Interviewer: The target is a protein from the Pseudomonas prophage PssSM-01, possibly a single domain of it, and the binder is an antibody Fv.

Target: MTEDQANYKRLLTLIEGAQWQAFTSEDGFALRALLLVGYIVTTVTGDGRTRLALTVKGTHYLNALRSEP

Starting antibody: VH: QVQLQQSGPRLVRPSQTLSLTCAISGDSISNILYEWSWIRQSPSRGLEWLGRTIYILRFFNDYAVSVKSRITVNPDTSRNQFTLQLNSVTPEDTALYYCARANLGGSIRAADAFDYWGQGTLVTVSS VL: QSALTQPASVSGSPGQSITISCTGTSSDVGSYDSVNWYQQHPDKAPKVLLYEVNKRPSGVSSRFSGSKSGNTASLTISGLQAEDQADYHCSSLAKKKRWVFGGGTKLTVL

Structure prediction before any mutation:
Amino acid sequence: MTEDQANYKRLLTLIEGAQWQAFTSEDGFALRALLLVGYIVTTVTGDGRTRLALTVKGTHYLNALRSEP
Amino acid sequence: QVQLQQSGPRLVRPSQTLSLTCAISGDSISNILYEWSWIRQSPSRGLEWLGRTIYILRFFNDYAVSVKSRITVNPDTSRNQFTLQLNSVTPEDTALYYCARANLGGSIRAADAFDYWGQGTLVTVSS
Amino acid sequence: QSALTQPASVSGSPGQSITISCTGTSSDVGSYDSVNWYQQHPDKAPKVLLYEVNKRPSGVSSRFSGSKSGNTASLTISGLQAEDQADYHCSSLAKKKRWVFGGGTKLTVL
């Protein structure tokens, strides 16, 4: 598993668990890349906050990353 | 038509803070397709990427290791601009400073190039 | 100094082909397809010449081509013309998706 793949696995796991507080200032490039390729989407909650969620495509990618030895 | 217009002082004394502004027209600093960066150029080091701001959820800032302890990039959505602040400058910070935009591309392994650049600001750090 | 190594200068005569190398590491040029080339004429900002190793923006001549093998990217200019006299810069994504640049190459057209 590459360093980039390990980082994407970390971010997708955090999104799956709704742990937005764990993002660092350096995560912006990778989060936007995941958004643009369709692994995550933005949603707006009733309180006006923007949140992230995995897509079906993103869930499959996360499962693939978790399967690597 | 996208344009990046730079402003700021051209002479800064050692130990002071270098501060430059990049005003954006024809696009938004919060456009999710792009990153917005500061890059400088000197005869001894060539082009050197300094840092960027990216908007998703909020602005995320990332900086080159060489300047990370001294740099801040400040996005400003109300004025559609972003600033560079570089603290504790020395004569080695004398350079031609550019702001630039890059598309992040559609692949998790790739991004496009810096397609729009400001006009450049030559900043001299001297007593 | 620069993260990517380019020759300081190259020269050629009109009509010839020249190649400019850009050597990095497995952590940048070797890992990413975001390898770009910029042309810079005196007193002007850099202009994108190639992106993603070998792709040309609209309006860039097919005389400019790019390739990559291992940790080294190459820019080839065929049919050299006087207006090609400029500085050429390579860049790549590197670890943590930060950008690195080469030191630049001055091309002289004899």
């Amino acid at each position: 598993m590459t360093e980039d793949q390990a980082n994407y696995k970390r971010l997708l796991t955090l999104i799956e668990g709704a742990q937005w507080q764990a993002f660092t200032s350096e995560d912006g490039f990778a989060l936007r890349a995941l958004l643009l390729v369709g692994y995550i989407v933005t949603t707006v909650t009733g309180d006006g906050r923007t949140r992230l969620a995995l897509t079906v495509k993103g869930t499959h990618y996360l499962n693939a990353l978790r399967s690597e030895p | 038509q996208v344009q990046l217009q730079q402003s700021g002082p051209r002479l800064v004394r050692p130990s002071q803070t270098l501060s430059l502004t990049c005003a954006i027209s024809g696009d938004s600093i919060s456009n999710i397709l792009y990153e917005w960066s500061w890059i400088r150029q000197s005869p001894s080091r060539g082009l050197e990427w300094l840092g960027r701001t990216i908007y998703i959820l909020r602005f995320f800032n990332d900086y080159a290791v060489s300047v990370k302890s001294r740099i801040t990039v400040n996005p400003d959505t109300s004025r559609n601009q972003f600033t560079l602040q570089l603290n504790s400058v020395t004569p080695e910070d004398t350079a031609l400073y550019y702001c630039a935009r890059a598309n992040l591309g559609g692949s998790i392994r790739a991004a496009d190039a810096f397609d729009y650049w400001g006009q450049g600001t030559l900043v001299t750090v001297s007593s | 100094q620069s993260a990517l190594t380019q020759p300081a200068s190259v020269s050629g005569s009109p009509g010839q082909s020249i190649t400019i190398s850009c050597t990095g590491t497995s952590s940048d040029v070797g890992s990413y397809d975001s390898v770009n080339w910029y042309q810079q004429h005196p007193d002007k900002a850099p202009k994108v010449l190639l992106y993603e190793v070998n792709k040309r923006p609209s309006g860039v001549s097919s005389r400019f081509s790019g390739s990559k093998s291992g940790n080294t990217a190459s820019l080839t200019i065929s049919g050299l013309q006087a207006e090609d006299q400029a500085d050429y810069h390579c860049s790549s994504l590197a670890k943590k998706k930060r950008w690195v640049f080469g030191g630049g190459t001055k091309l002289t057209v004899l």

What is the site like?

Designer: It is mostly helical. The target stretch from Trp20 to Tyr39 mixes hydrophobic residues with charged Glu26 and Arg32, and is joined by the N-terminal helix, a strand at Thr50 to Leu52, and Tyr61. All structures and outcomes here are model predictions, plausible but unverified by measurement. H: and L: mark the antibody's heavy and light chains, each numbered sequentially, and unprefixed residues belong to the target. Every step is compared with the baseline, the best design so far.

Interviewer: What happens with H:Ile108→Pro?

Designer: This CDR-H3 isoleucine sits against Tyr8, Ala33, Val37, Tyr39 and Tyr61, and its backbone hydrogen-bonds to Tyr8. Predicted affinity decreases sharply. No reliable pose emerges, but proline probably distorts the loop and fills that pocket poorly.

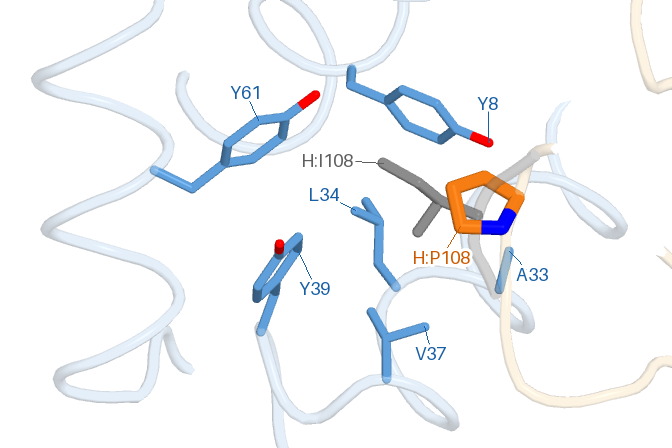
H:Ile108→Pro is overlaid on the earlier pose near Tyr8, Val37 and Tyr39, with the old side chain gray, the new one orange and target residues blue. Here and below, any dashes link polar atoms that lie close in one sampled model; some don't hold up in repeat predictions, and the text doesn't count them.

Interviewer: And L:Lys95→Gly?

Designer: The lysine, in CDR-L3, forms a salt bridge with Glu3. The calculation strongly disfavors glycine and leaves the binding geometry uncertain. Lost charge and a looser loop could both contribute.

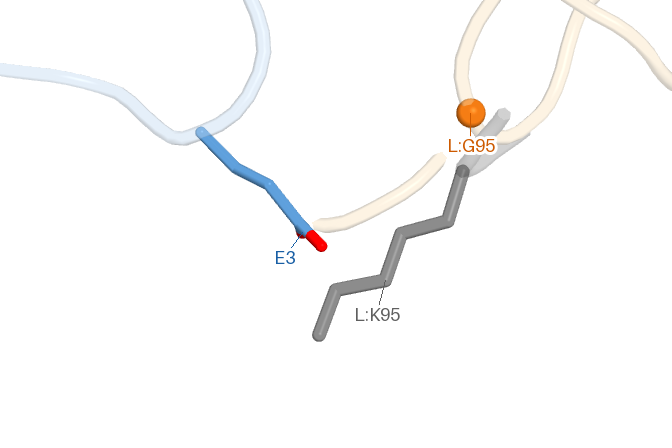
L:Lys95→Gly is overlaid on the earlier pose beside Glu3.

Interviewer: What about L:Tyr32→Arg?

Designer: This CDR-L1 tyrosine rests against Asp4 and hydrogen-bonds to it. The mutation is predicted to weaken binding greatly. Arginine might seem suited to an aspartate, and without a dependable structure the cause stays open.

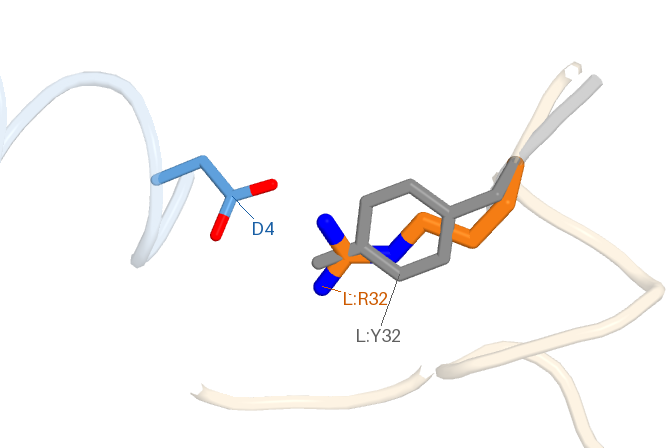
L:Tyr32→Arg is placed on the earlier pose next to Asp4.

Interviewer: How does H:Leu33→Gly fare?

Designer: The leucine, in CDR-H1, only grazes Arg32 and Leu36. Predicted affinity increases, and this becomes the baseline. The glycine backbone hydrogen-bonds to Arg32, so removing a little-used side chain probably lets the main chain approach the arginine.

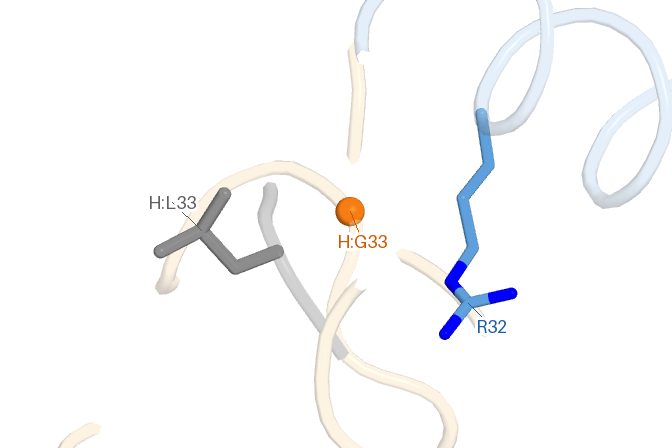
H:Leu33→Gly appears beside Arg32, with the old binder overlaid on the new pose.

Interviewer: What does H:Arg58→Leu do?

Designer: From CDR-H2, this arginine hydrogen-bonds to the backbone of Trp20 and Phe23. Replacing it is predicted to destabilize the complex severely. The model cannot place the variant reliably, plausibly because a leucine side chain offers no donors to those backbone carbonyls.

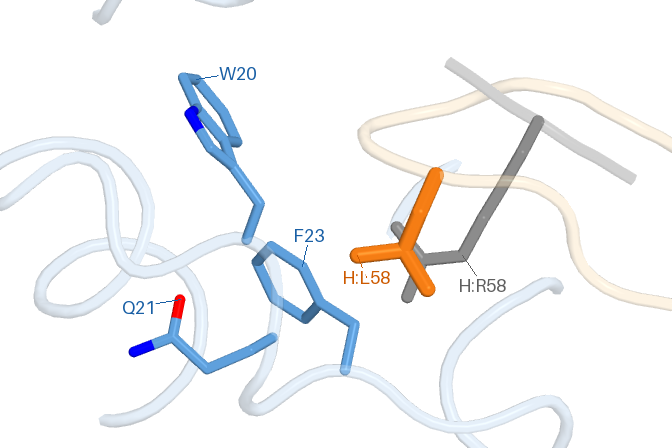
H:Arg58→Leu is shown with Trp20, Gln21 and Phe23.

Interviewer: And H:Phe60→Pro, in the same loop?

Designer: The ring lies across Phe23, Thr24, Ser25, Asp27, Gly28 and Leu31. Proline is computed to be highly unfavorable, with no trustworthy pose. It likely cannot cover that broad surface and may also bend the backbone.

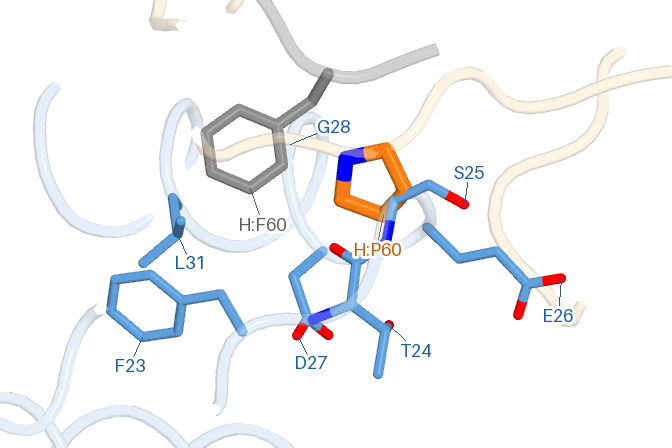
H:Phe60→Pro is overlaid on the earlier pose near Phe23, Gly28 and Leu31.

Interviewer: What comes of L:Tyr32→Leu?

Designer: This again replaces the tyrosine that meets Asp4. Predicted affinity is about unchanged, so the baseline stays. Leucine makes no lasting target contact and L:Lys97 loses its hydrogen bond to Tyr8, while H:Ile56 gains contact with Leu35. The tyrosine's contacts appear dispensable, suggesting that arginine's penalty comes from something it introduces.

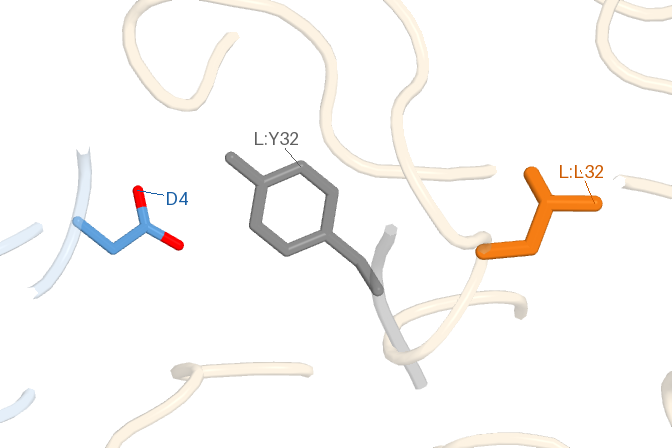
L:Tyr32→Leu is shown with Asp4.

Interviewer: How about H:Ile54→His?

Designer: This CDR-H2 isoleucine leans on Phe29. Histidine is strongly disfavored by the calculation. It touches Gly28, Phe29 and Arg32 and hydrogen-bonds to Arg32, and L:Lys96 gains a salt bridge with Glu26. However, H:Gly33 loses its bond to Arg32 and H:Phe60 leaves Thr24. Burying a polar ring may cost more than the new contacts repay.

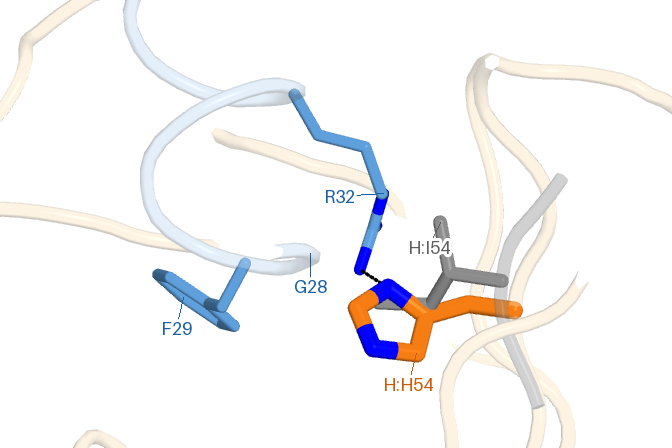
H:Ile54→His appears among Gly28, Phe29 and Arg32.

Interviewer: What about H:Ser107→Leu together with L:Leu93→Met?

Designer: The CDR-H3 serine brushes Val37, and the CDR-L3 leucine contacts Phe29. Predicted affinity decreases steeply. Methionine still meets Phe29, but the new leucine finds no steady partner, and H:Ile108 loses its hold on Tyr8 and Val37. Added bulk may dislodge that neighbor, though neither mutation is isolated.

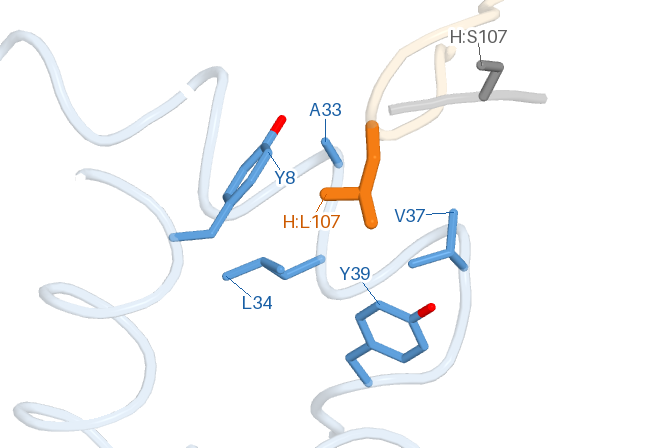
H:Ser107→Leu appears near Tyr8, Val37 and Tyr39, with the old binder overlaid on the new pose.

Interviewer: And H:Leu104→Asp?

Designer: This CDR-H3 leucine lies against Arg32 and Leu36. Aspartate is predicted to weaken binding greatly, and no clear pose results. Despite the nearby positive charge, the position probably needs nonpolar contact, which an arginine's aliphatic stem can also provide.

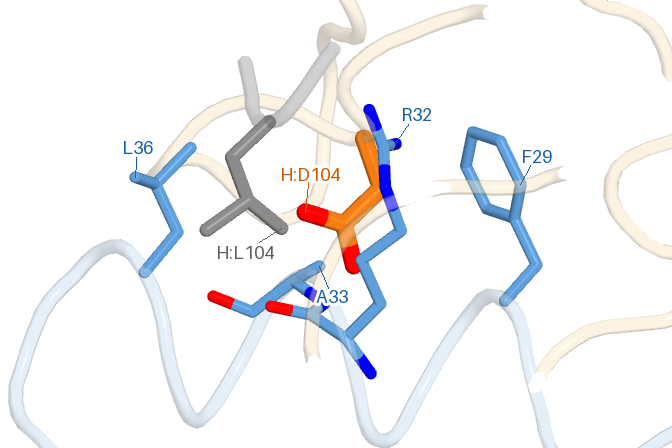
H:Leu104→Asp is placed on the earlier pose near Phe29, Arg32 and Leu36.

Interviewer: What happens with L:Lys97→Phe?

Designer: The CDR-L3 lysine hydrogen-bonds to Tyr8 and rests on Phe29. The calculation favors phenylalanine, which joins H:Gly33 in the baseline. Its ring contacts Asp4, Phe29 and Ala30, and H:Ile56 picks up Leu52. Covering this largely nonpolar patch seems worth more than the hydrogen bond.

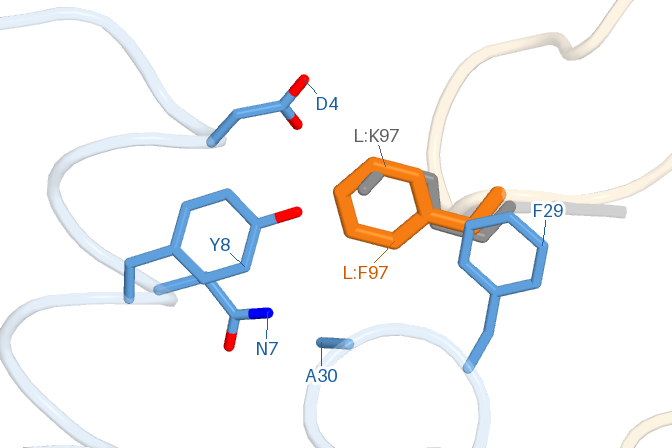
L:Lys97→Phe is shown with Asp4, Tyr8, Phe29 and Ala30.

Interviewer: How does H:Ile32→Thr compare?

Designer: In this baseline, the CDR-H1 isoleucine touches Thr42. The mutation is computed to be roughly neutral and is not kept. Threonine only skims Leu35, suggesting that the side chain here contributes little.

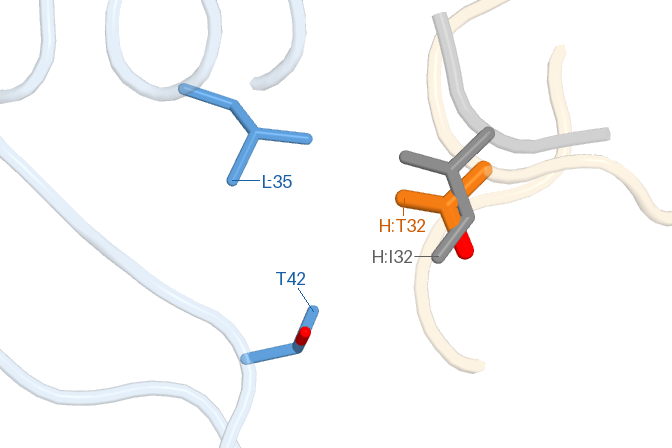
H:Ile32→Thr appears with Leu35 and Thr42.

Interviewer: What about L:Lys95→Asn?

Designer: The lysine now has only marginal contact with Glu3. Predicted affinity decreases. Asparagine's contact is equally faint, and H:Ile56 loses Leu52. As with glycine, the positive charge disappears, so longer-range attraction to the acidic N-terminal helix may matter.

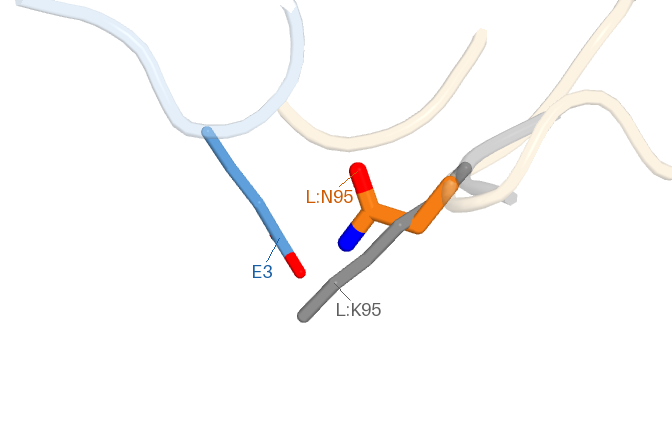
L:Lys95→Asn is shown beside Glu3.

Interviewer: And H:Leu57→Tyr combined with H:Ile108→Leu?

Designer: The CDR-H2 leucine contacts Trp20, Phe23 and the strand from Thr50 to Leu52, while the isoleucine currently meets Tyr8, Val37 and Tyr39. The pair is predicted to stabilize the complex, and both enter the baseline.

Tyrosine keeps Phe23 and the strand. H:Leu108 adds Ala33, Leu34, Tyr61 and a backbone hydrogen bond to Tyr8. Backbone bonds also appear from H:Ile32 to Arg32 and from H:Asn61 to Ser25. Meanwhile H:Ile56 trades Leu52 for Gly28, H:Arg58 loses its bond to Phe23, and H:Phe60 leaves Thr24. A better-filled pocket is a plausible reason, but the credit cannot be divided between the mutations.

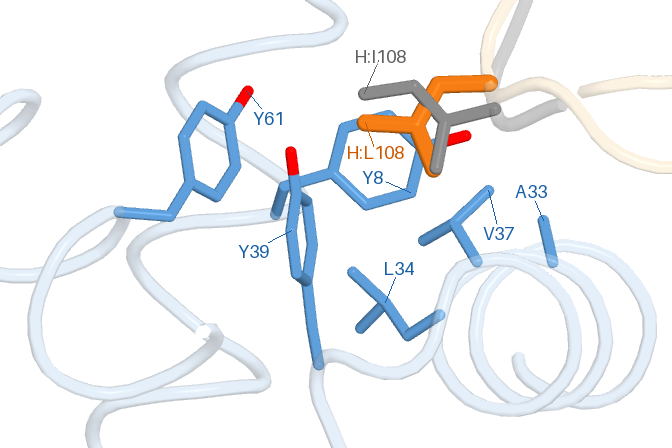
H:Ile108→Leu appears among Tyr8, Ala33, Leu34, Val37, Tyr39 and Tyr61.

Interviewer: What does H:Glu35→Ile do?

Designer: This CDR-H1 glutamate hardly reaches Phe29. Predicted affinity stays about level, and the baseline stands. Isoleucine contacts Phe29 and Arg32, H:Asp112 forms a salt bridge with Arg32, and L:Trp99 meets Phe29. But H:Ile32 loses its bond to Arg32, and H:Ile56 leaves Gly28 and Leu31, so gains and losses may cancel.

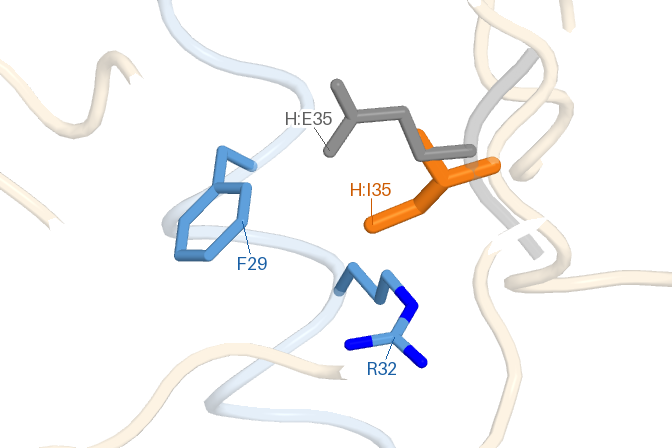
H:Glu35→Ile is shown with Phe29 and Arg32.

Interviewer: How about L:Leu93→Ile?

Designer: The leucine sits against Phe29. The calculation has no real preference, so leucine stays. Isoleucine preserves that contact, probably because it is similar in size and character. H:Ile56 loses Gly28 and H:Leu108 its bond to Tyr8, apparently at little net cost.

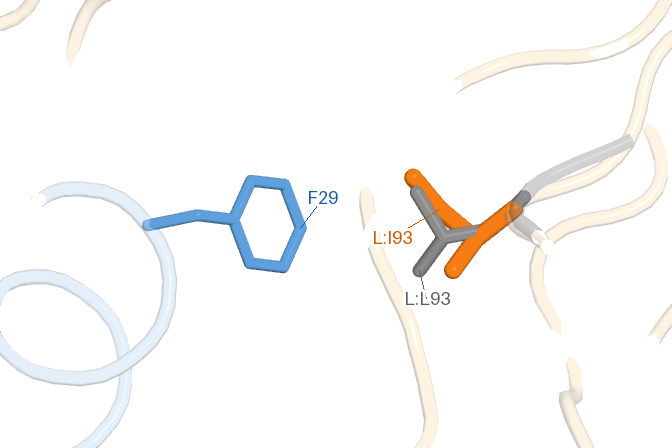
L:Leu93→Ile appears next to Phe29.

Interviewer: What comes of H:Phe60→His with L:Arg98→Lys?

Designer: The phenylalanine covers Phe23, Ser25, Gly28 and Leu31, and the CDR-L3 arginine forms a salt bridge with Glu26. Together the mutations are computed to be very unfavorable. Histidine retains only Gly28, lysine scarcely reaches Glu26, and H:Tyr57 loses Arg51. Either reduced hydrophobic coverage or the broken salt bridge could be responsible.

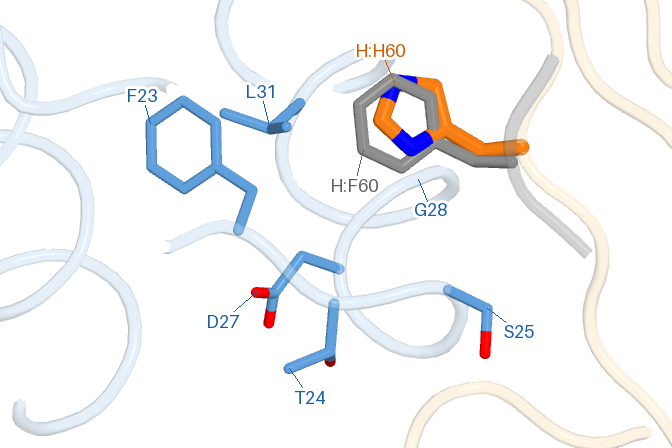
H:Phe60→His is shown with Phe23, Ser25, Gly28 and Leu31.

Interviewer: And H:Leu104→Met with L:Lys96→Ile?

Designer: The leucine now contacts Phe29 and Arg32, while the CDR-L3 lysine grazes Glu3. This step is predicted to destabilize the complex greatly. The antibody adopts a different pose, with methionine on Arg32 and Leu35 and isoleucine on Phe29. That arrangement presumably fits less well, but either mutation could drive the shift.

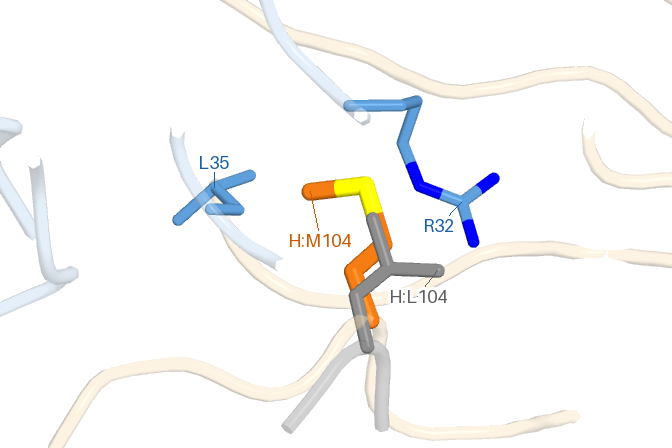
H:Leu104→Met appears near Arg32 and Leu35, with the old binder overlaid on the new pose.

Interviewer: Which design comes out best overall?

Designer: The one carrying H:Leu33→Gly, H:Leu57→Tyr, H:Ile108→Leu and L:Lys97→Phe. The calculation strongly favors it over the start and models its interface with confidence.

Its sequence: VH: QVQLQQSGPRLVRPSQTLSLTCAISGDSISNIGYEWSWIRQSPSRGLEWLGRTIYIYRFFNDYAVSVKSRITVNPDTSRNQFTLQLNSVTPEDTALYYCARANLGGSLRAADAFDYWGQGTLVTVSS VL: QSALTQPASVSGSPGQSITISCTGTSSDVGSYDSVNWYQQHPDKAPKVLLYEVNKRPSGVSSRFSGSKSGNTASLTISGLQAEDQADYHCSSLAKKFRWVFGGGTKLTVL

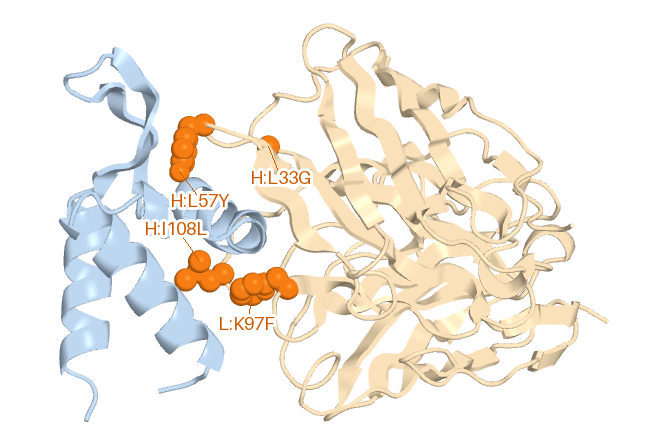
The whole final complex shows the target in pale blue, the binder in pale orange and the changed side chains as orange spheres.

Interviewer: So what does this target want from a binder?

Designer: The predictions favor nonpolar coverage of the helix around Phe29, with aliphatic side chains at H:Ile54, H:Ile56, H:Leu104 and L:Leu93 and aromatic rings at H:Phe60 and L:Phe97. They also favor, as a pair, H:Leu108 in the pocket lined by Tyr8 and Tyr39 and H:Tyr57 against the strand.

Around that core, they favor H:Gly33 offering its backbone to Arg32, arginine at H:Arg58 and a positive charge at L:Lys95. H:Lys68 and L:Arg98 pair with Glu26 in the model, although neither is tested alone. There is some latitude at H:Ile32, H:Glu35 and L:Tyr32, but not for arginine at L:Tyr32.

They disfavor proline at H:Phe60 or H:Leu108 and polar replacements at H:Ile54 or H:Leu104, and bulk at H:Ser107 is suspect. A nearby opposite charge or an extra hydrogen bond is not enough, by itself, to increase predicted affinity.